Researcher: The target is a bacterial DUF6922 domain-containing protein, possibly just one domain of it: MPPHIASYLWDVPLDKLNLVKASKFVIERVLEYGNTEDVVWLEKTYGKELIIKTLSESLRISAKTGNYFALRYKLDNSVLTCLRAPYIQKQHRF

The starting antibody Fv is: VH: EVQLQQSGAEIVRSGASVKLSCAASGFTITDAALHWVKQRPEQGLEWIGWINSGIDFIAYAPKFQGKATMTADTSSNTAYLQLSRLTSEDTAVYFCNGKFMSGGGERLDYWGQGTTLTVSS VL: DVLMTQTPLSLPVSLGDQASISCRSSQSLLDKYRKNYLEWYLQKPGQSPKLLIYKVSNRYSGVPDRFSGSGSGTDFTLKISRVEAEDLGVYYCFQFNFDPSTFGGGTKLEIK

Modelled complex:
């Protein structure tokens, strides 16, 4: 795993990371925050089929990211959950 | 809207057990790291442990091994903290804290309101 | 276990002052993953803690720009450029680079 991806995995145990069990988290974070080389690593690690499945079903990936990877994987936007409804913005109070 | 709603205050006898709840809304608990934090009266924060039920991972601070048991129920979207063999040292406020990525790719950090546990003799 | 040591334990200020809070870890948070999971929280009286800063220096959404975090390795600092009444409370640093995750002992920011 490229070292800089670790900074985007604040909710998984990196020292004992099981890439199979954590595939949803790793895939979503690389798609949302990763660079081109990270995506190449992701495709080698999980294969495009699992990546496309996760991309299609995710409620966490941004619409911008969804649009980009729909083009990369030649997917109809209608199959992506993240492109069918806006996500509720987080509310903060300080 | 994201919310972590914790169960109400508890008064429990020494030696008994208690199970505290943290109900999530606005996100799915299998998509998050759920941390539990203890705060004794007028004291600092103590980390108890964390659970990511989406990857079957649990870790406890050594001090809470055997004292605390964290579980999650996906069907009710609720995390639980069970405390056993209660003593006066367990009298505290207990917080749950969710760390996750939510809709739109946002990094989110939410806290429950805390549950006050009082252990009586 | 990574021990997080905060100084000072109490920081009396006048409104409008700059405040600086130090946090020192017993081992470097610059590991091979360089994940830098060092956070700052504020707990106001009677409230739950709230995240201010994540990954050493990133302000959480809604946090005013008078808050800034810095540091690397073992030494970390939270600065408040102009203290306001709403900033009063207890500040905690928190590391979750390594299990067990650990809090600092807290720094109470209070009016002189």
């Amino acid at each position: 795993m490229p070292p800089h991806i670790a900074s985007y995995l604040w909710d998984v145990p990196l020292d004992k990371l099981n890439l199979v069990k954590a595939s949803k988290f790793v895939i979503e974070r690389v798609l949302e925050y990763g660079n081109t080389e990270d995506v190449v690593w992701l495709e080698k690690t999980y294969g495009k089929e699992l990546i496309i499945k996760t991309l299609s079903e995710s409620l966490r990936i941004s619409a911008k990211t969804g649009n980009y990877f729909a083009l990369r994987y030649k997917l109809d936007n209608s199959v992506l959950t993240c492109l069918r409804a806006p996500y509720i913005q987080k509310q903060h109070r300080f | 809207e994201v919310q972590l709603q914790q169960s109400g205050a508890e008064i429990v006898r020494s030696g008994a057990s208690v199970k505290l709840s943290c109900a999530a809304s606005g996100f799915t608990i299998t998509d998050a790291a759920l941390h539990w934090v203890k705060q004794r009266p007028e004291q600092g924060l103590e980390w108890i442990g964390w659970i990511n039920s989406g990857i079957d991972f649990i870790a406890y601070a050594p001090k809470f091994q055997g004292k605390a048991t964290m579980t999650a129920d996906t069907s009710s979207n609720t995390a639980y903290l069970q405390l056993s063999r209660l003593t006066s040292e367990d009298t505290a406020v207990y917080f749950c804290n969710g760390k996750f990525m939510s809709g739109g790719g946002e990094r989110l950090d939410y806290w429950g309101q805390g549950t006050t546990l009082t252990v009586s003799s | 276990d990574v021990l997080m040591t905060q100084t000072p334990l109490s920081l009396p200020v006048s409104l409008g002052d700059q405040a600086s809070i130090s946090c020192r870890s017993s081992q470097s948070l610059l590991d091979k993953y360089r994940k830098n999971y060092l956070e700052w929280y504020l707990q106001k009286p009677g409230q739950s803690p709230k995240l201010l800063i994540y990954k050493v220096s990133n302000r959480y959404s809604g946090v005013p720009d008078r808050f800034s975090g810095s540091g690397s390795g073992t030494d970390f600092t939270l600065k408040i450029s102009r203290v306001e009444a709403e900033d009063l409370g207890v500040y905690y640093c928190f590391q979750f680079n390594f299990d067990p995750s650990t809090f600092g002992g807290g720094t109470k920011l209070e009016i002189k």

How does it sit?

Modeller: All structures and outcomes here are computed, not measured. Numbering is sequential along the heavy chain (HC) and light chain (LC). The target's loop from Trp10 to Pro13 lies against HC Ala33, Trp50, Asn52, Ile55 and Phe57, while HC Met101, HC Arg107, LC Tyr37 and LC Phe96 surround target Trp10. HC Asp31 forms salt bridges with target Lys24 and Arg60, and the LC framework meets target Phe94. This is our first template, the best design so far.

Researcher: Should HC Gly103Ala + HC Gly105Glu go into affinity maturation?

Modeller: It's optional; predicted binding is about the same, so the template stays. In CDR-H3, Ala103 rests against target Arg60, which glycine only grazed. However, position 105 loses its backbone hydrogen bonds to target Tyr33 and Arg60, and HC Met101 leaves Arg60. With new contacts from HC Lys99 to target Trp10 and LC Tyr33 to target Met1, gains and losses may cancel.

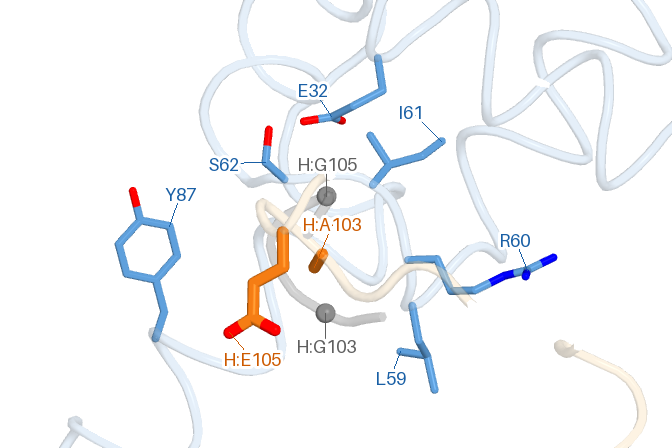
HC Gly103Ala + HC Gly105Glu near target Leu59, Arg60 and Ser62, with old side chains gray, new ones orange and target residues blue. These views use one predicted model apiece and draw its polar contacts as dashes; the discussion ignores those that don't recur across predictions.

Researcher: Does HC Leu108Pro leave affinity intact?

Modeller: No, predicted affinity drops sharply, and no reliable complex emerges. Leu108 has no consistent target contact, so the effect is probably indirect. Proline restricts the backbone and removes an amide hydrogen, which could distort the base of CDR-H3.

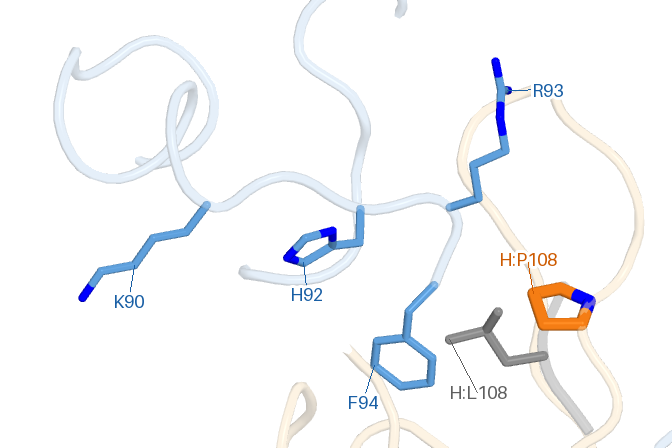
HC Leu108Pro with target Lys90, His92, Arg93 and Phe94.

Researcher: If HC Phe57Trp + HC Arg107Phe were made, would binding suffer?

Modeller: Yes, severely in the prediction, which cannot place the antibody with confidence. Phe57 in CDR-H2 lies on target Pro13, and Arg107 in CDR-H3 on target Trp10. A larger ring may crowd the first site, or a rigid ring may fit the second worse than flexible arginine. Either could be responsible.

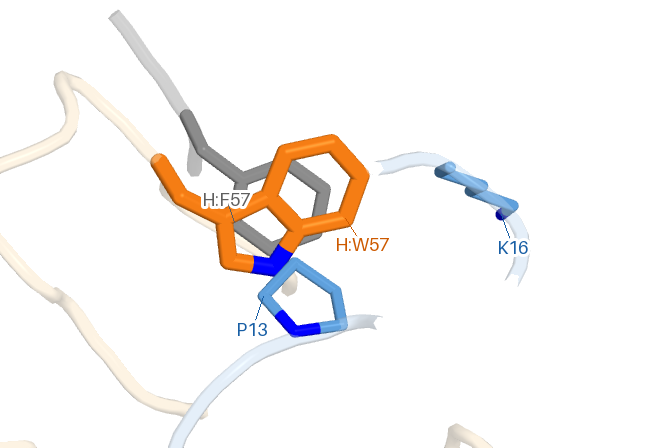
HC Phe57Trp beside target Pro13 and Lys16.

Researcher: Is HC Trp50Lys + LC Tyr37Ser one to take into maturation?

Modeller: No; it seems to undermine predicted binding badly, leaving no dependable pose. Trp50 covers target Asp11, Val12 and Pro13. Tyr37, in CDR-L1, touches target Ser7 and Trp10 and hydrogen-bonds to the backbone of target Ala6. Removing both rings probably strips away too much packing surface.

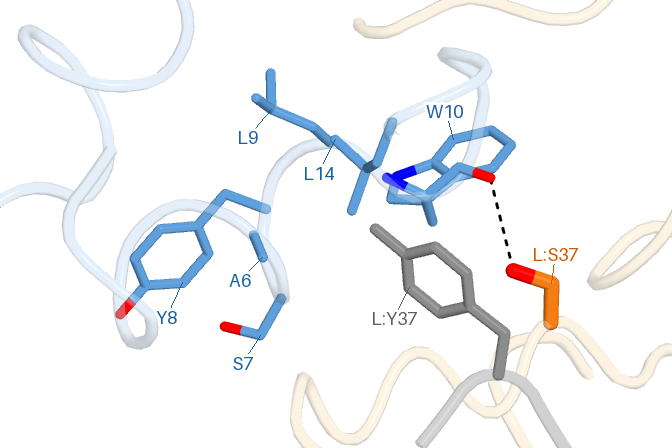
LC Tyr37Ser with target Ala6, Ser7, Trp10 and Leu14.

Researcher: Does HC Phe57Tyr + LC Asp31Asn leave affinity unchanged?

Modeller: No, predicted affinity actually increases, and this mutant becomes the template. Tyr57 keeps the ring on target Pro13 while adding a hydroxyl. Asn31 removes a charge from CDR-L1 and brushes target Leu14, where aspartate made no lasting contact. Nearby, LC Tyr33 reaches target Met1 and LC Lys35 reaches target Ser7, while HC Gly104 gains a backbone hydrogen bond with target Arg60. The credit can't be divided between the mutations.

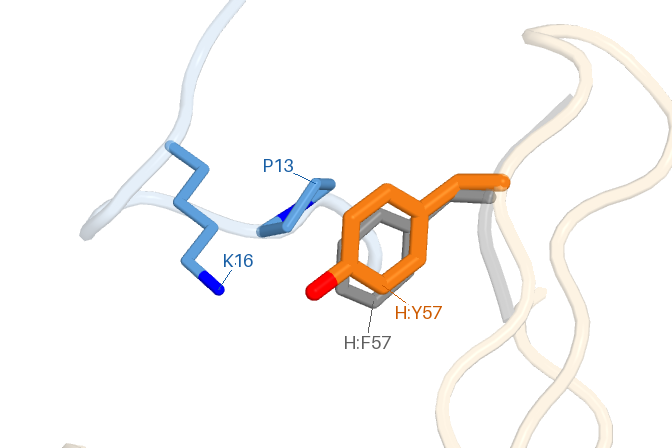
HC Phe57Tyr beside target Pro13 and Lys16.

Researcher: Would binding suffer with HC Ala33Lys + HC Tyr57Trp?

Modeller: Yes, predicted binding falls steeply and the docking becomes uncertain. Ala33 in CDR-H1 sits against target Asp11. Lysine offers the complementary charge but may be too long for that space. Tryptophan over target Pro13 is also suspect, though it again comes with a second mutation.

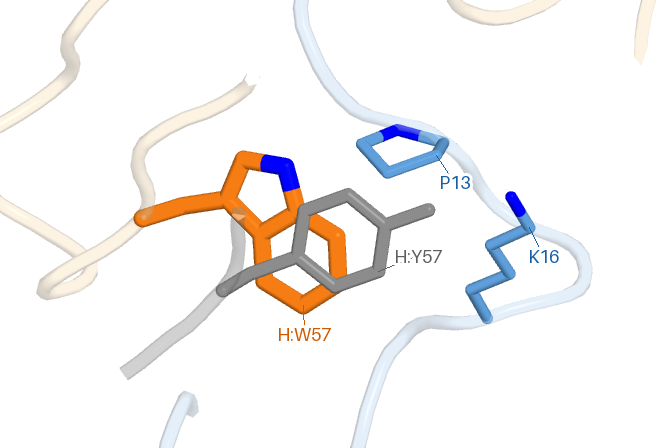
HC Tyr57Trp next to target Pro13 and Lys16.

Researcher: Should HC Asp31Tyr + HC Tyr57His go forward?

Modeller: No; the pair looks very damaging to predicted binding, with no convincing complex. Tyrosine cannot replace the salt bridges from Asp31 in CDR-H1 to target Lys24 and Arg60, and histidine offers target Pro13 a smaller, more polar ring. Both could contribute.

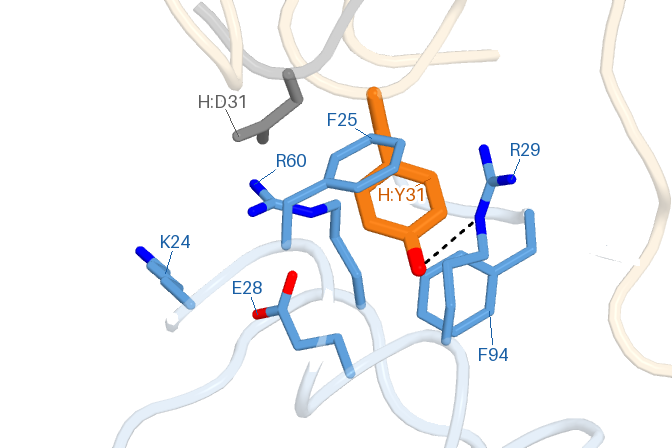
HC Asp31Tyr with target Lys24, Phe25 and Arg60.

Researcher: Does affinity survive HC Ala33Val + HC Gly105Ala intact?

Modeller: No, predicted affinity drops. Val33 touches target Trp10 as well as Asp11, and Ala105 keeps the backbone hydrogen bond to target Tyr33. But the antibody shifts. It gains a salt bridge from HC Asp56 to target Lys21, yet loses HC Phe100's backbone bond to target Trp10 and HC Met101's contact with target Arg29. The added bulk may push it into a poorer fit.

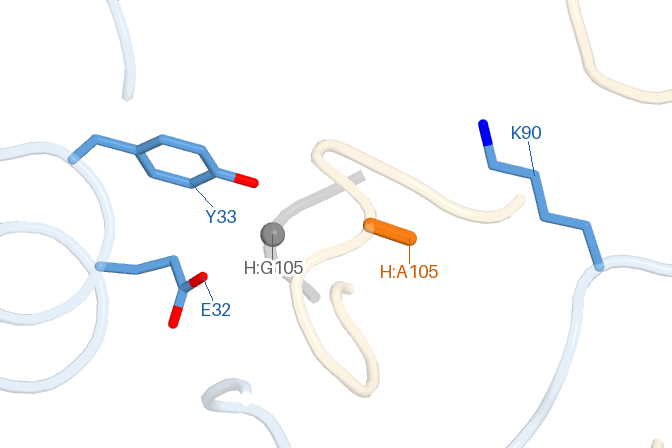
HC Gly105Ala near target Glu32, Tyr33 and Lys90.

Researcher: If we made HC Glu106Tyr + LC Tyr37Phe, would binding suffer?

Modeller: No, predicted binding would actually improve, making this the new template. Position 106 in CDR-H3 loses its charge and still only skims target Tyr33. Phe37 keeps the packing against target Ser7, Leu9, Trp10 and Leu14 but gives up the hydrogen bond to target Ala6. The bonds from HC Phe100 to target Trp10 and LC Lys55 to target Ser7 also go. The ring at 37 seems to matter more than its hydroxyl, but these contacts don't explain the gain.

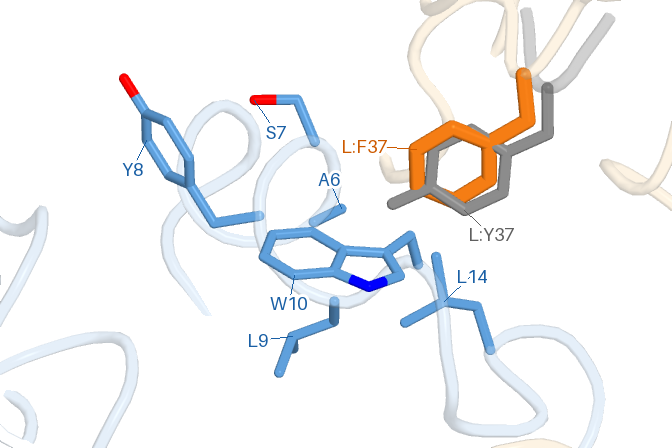
LC Tyr37Phe among target Ala6, Ser7, Leu9, Trp10 and Leu14.

Researcher: Does LC Asn97Asp belong in the maturation round?

Modeller: Yes; it seems to boost predicted binding, and it joins the template. This CDR-L3 position has only a glancing contact with target Asp15, before and after, and like charges would hardly help. LC Lys55 regains its hydrogen bond to the backbone of target Ser7, so the benefit may be indirect.

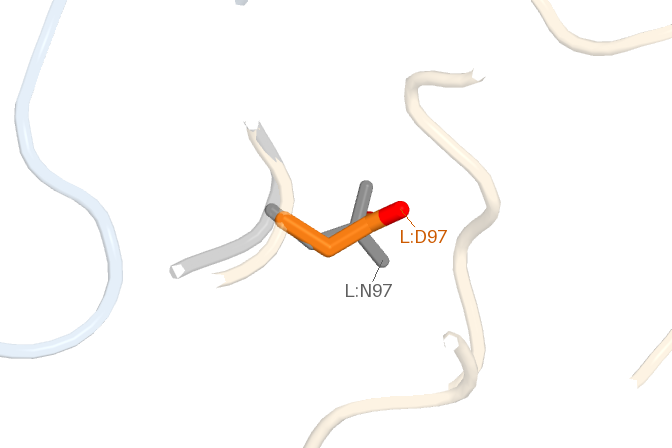
LC Asn97Asp, with no target residue close enough to be drawn.

Researcher: Does HC Gly26Thr + HC Gly104Thr preserve affinity?

Modeller: No, predicted affinity drops a long way. Position 26 in CDR-H1 stays clear of the target. Thr104 loses glycine's backbone hydrogen bond with target Arg60 and merely grazes target Glu32 and Ser62. HC Met101 and Gly105 also let go of Arg60, and LC Lys55 no longer packs against target Ser7. Branched threonine may disfavor the CDR-H3 shape that holds Arg60, although an effect from position 26 can't be excluded.

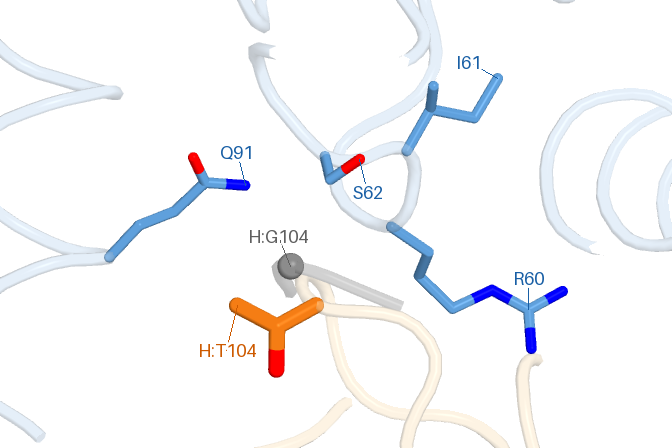
HC Gly104Thr near target Arg60, Ile61, Ser62 and Gln91.

Researcher: Would HC Trp50Leu hurt binding?

Modeller: Yes, predicted binding suffers heavily, and no trustworthy pose remains. Leucine is still hydrophobic but lacks the broad, flat face that tryptophan lays across target Asp11, Val12 and Pro13. Together with the lysine mutant, this suggests that size and shape matter here.

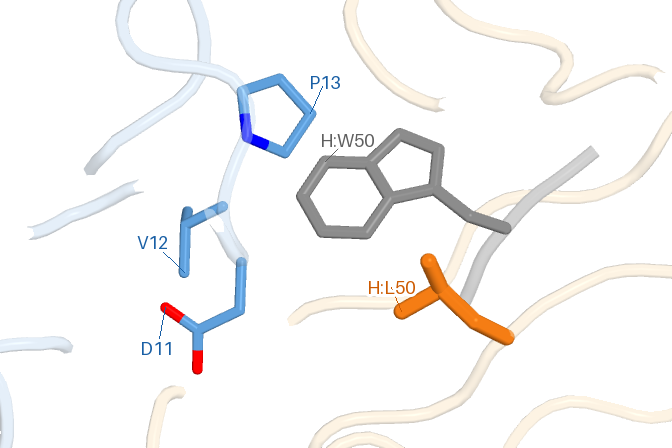
HC Trp50Leu against target Asp11, Val12 and Pro13.

Researcher: Should HC Tyr57Glu go into maturation?

Modeller: No; it seems to weaken predicted binding greatly, and the complex is no longer well defined. In this template, Tyr57 rests on target Pro13 and Lys16. Glutamate could in principle pair with the lysine, but that apparently cannot replace an aromatic face against proline.

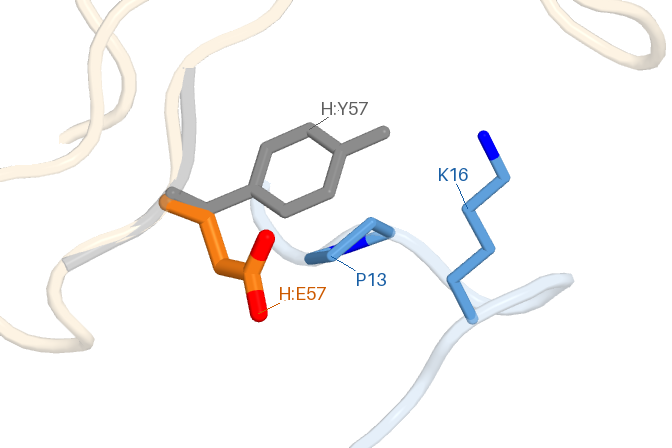
HC Tyr57Glu laid onto the template's pose, beside target Pro13 and Lys16.

Researcher: Does HC Asp31Phe leave affinity intact?

Modeller: No, predicted affinity plunges, with no reliable placement on the target. Phenylalanine removes the carboxylate that bridges target Lys24 and Arg60 and puts a bulky nonpolar ring beside their positive charges. This single mutation suggests that losing Asp31 could also account for the earlier tyrosine mutant's result.

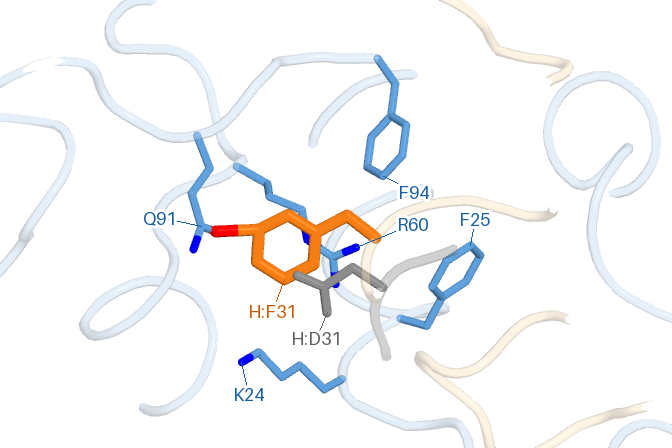
HC Asp31Phe with target Lys24, Phe25 and Arg60.

Researcher: If HC Asn52Leu + LC Phe37Lys were made, would binding suffer?

Modeller: Yes, a great deal by prediction, and the pose becomes uncertain. Asn52 in CDR-H2 touches target Phe25 and hydrogen-bonds to the backbone of target Asp11, a bond leucine's side chain cannot make. Lysine replaces the ring against target Ser7 and Leu14 with a flexible, charged chain. Either change might be enough.

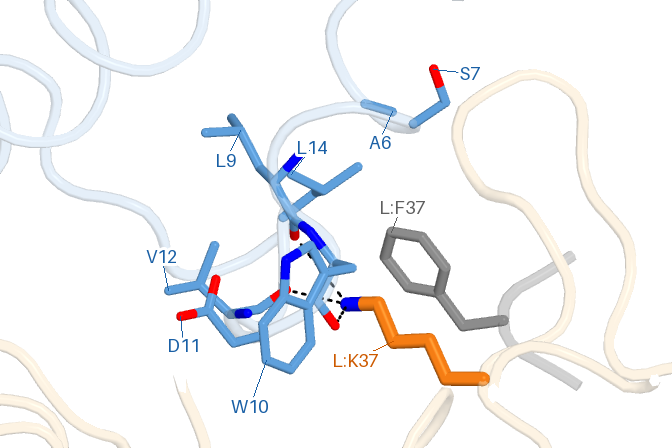
LC Phe37Lys among target Ser7, Leu9, Trp10 and Leu14.

Researcher: Should HC Gly105His go forward?

Modeller: No; it seems to undermine predicted binding badly. His105 keeps the backbone hydrogen bond to target Tyr33, but the antibody moves, and positions 104 and 105 both lose their bonds with target Arg60. HC Ile55 also leaves target Pro13, and HC Tyr57 leaves target Lys16. The ring may be hard to accommodate. Glutamate was tolerated here alongside HC Ala103, so glycine is not an absolute requirement.

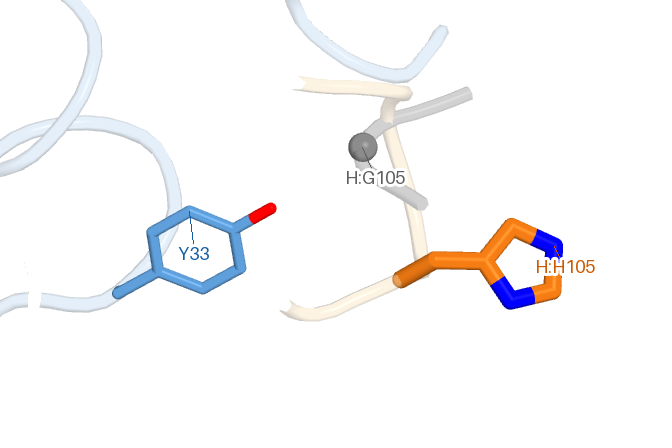
HC Gly105His near target Tyr33, with the template laid onto the new pose.

Researcher: Which design is best overall?

Modeller: The one carrying HC Phe57Tyr + HC Glu106Tyr + LC Asp31Asn + LC Tyr37Phe + LC Asn97Asp. It is predicted to bind far better than the start, with a confidently modelled interface in which HC Tyr106 now rests on target Phe94.

Its sequence is: VH: EVQLQQSGAEIVRSGASVKLSCAASGFTITDAALHWVKQRPEQGLEWIGWINSGIDYIAYAPKFQGKATMTADTSSNTAYLQLSRLTSEDTAVYFCNGKFMSGGGYRLDYWGQGTTLTVSS VL: DVLMTQTPLSLPVSLGDQASISCRSSQSLLNKYRKNFLEWYLQKPGQSPKLLIYKVSNRYSGVPDRFSGSGSGTDFTLKISRVEAEDLGVYYCFQFDFDPSTFGGGTKLEIK

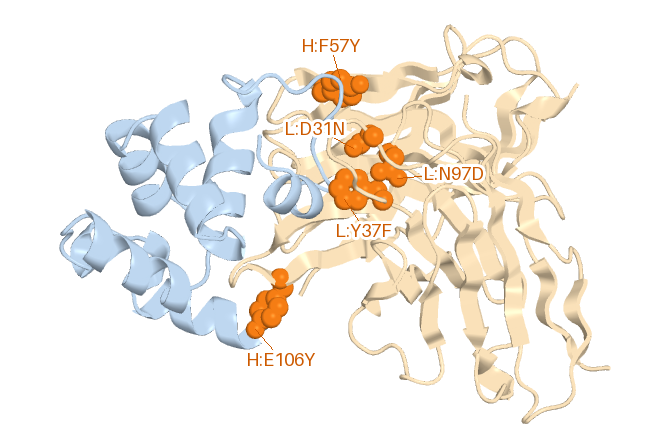
The whole final complex, with the target pale blue, the binder pale orange and side chains that differ from the start as orange spheres.

Researcher: So what does this target want from a binder?

Modeller: The predictions favor aromatic faces against its Ser7 to Leu14 stretch: tryptophan at HC 50, tyrosine or phenylalanine at HC 57, and phenylalanine or tyrosine at LC 37. They favor aspartate at HC 31 for target Lys24 and Arg60, and glycines at HC 104 and 105, whose backbone holds Arg60. HC Ala33 and Asn52 look worth keeping against target Asp11, though that evidence comes from paired mutations. At the margins, the best design has LC Asn31, LC Asp97 and HC Tyr106, for less certain reasons. The predictions argue against swapping the rings for aliphatic or charged side chains, replacing HC Asp31 with an aromatic, putting proline at HC 108, or crowding the CDR-H3 glycines with threonine or histidine.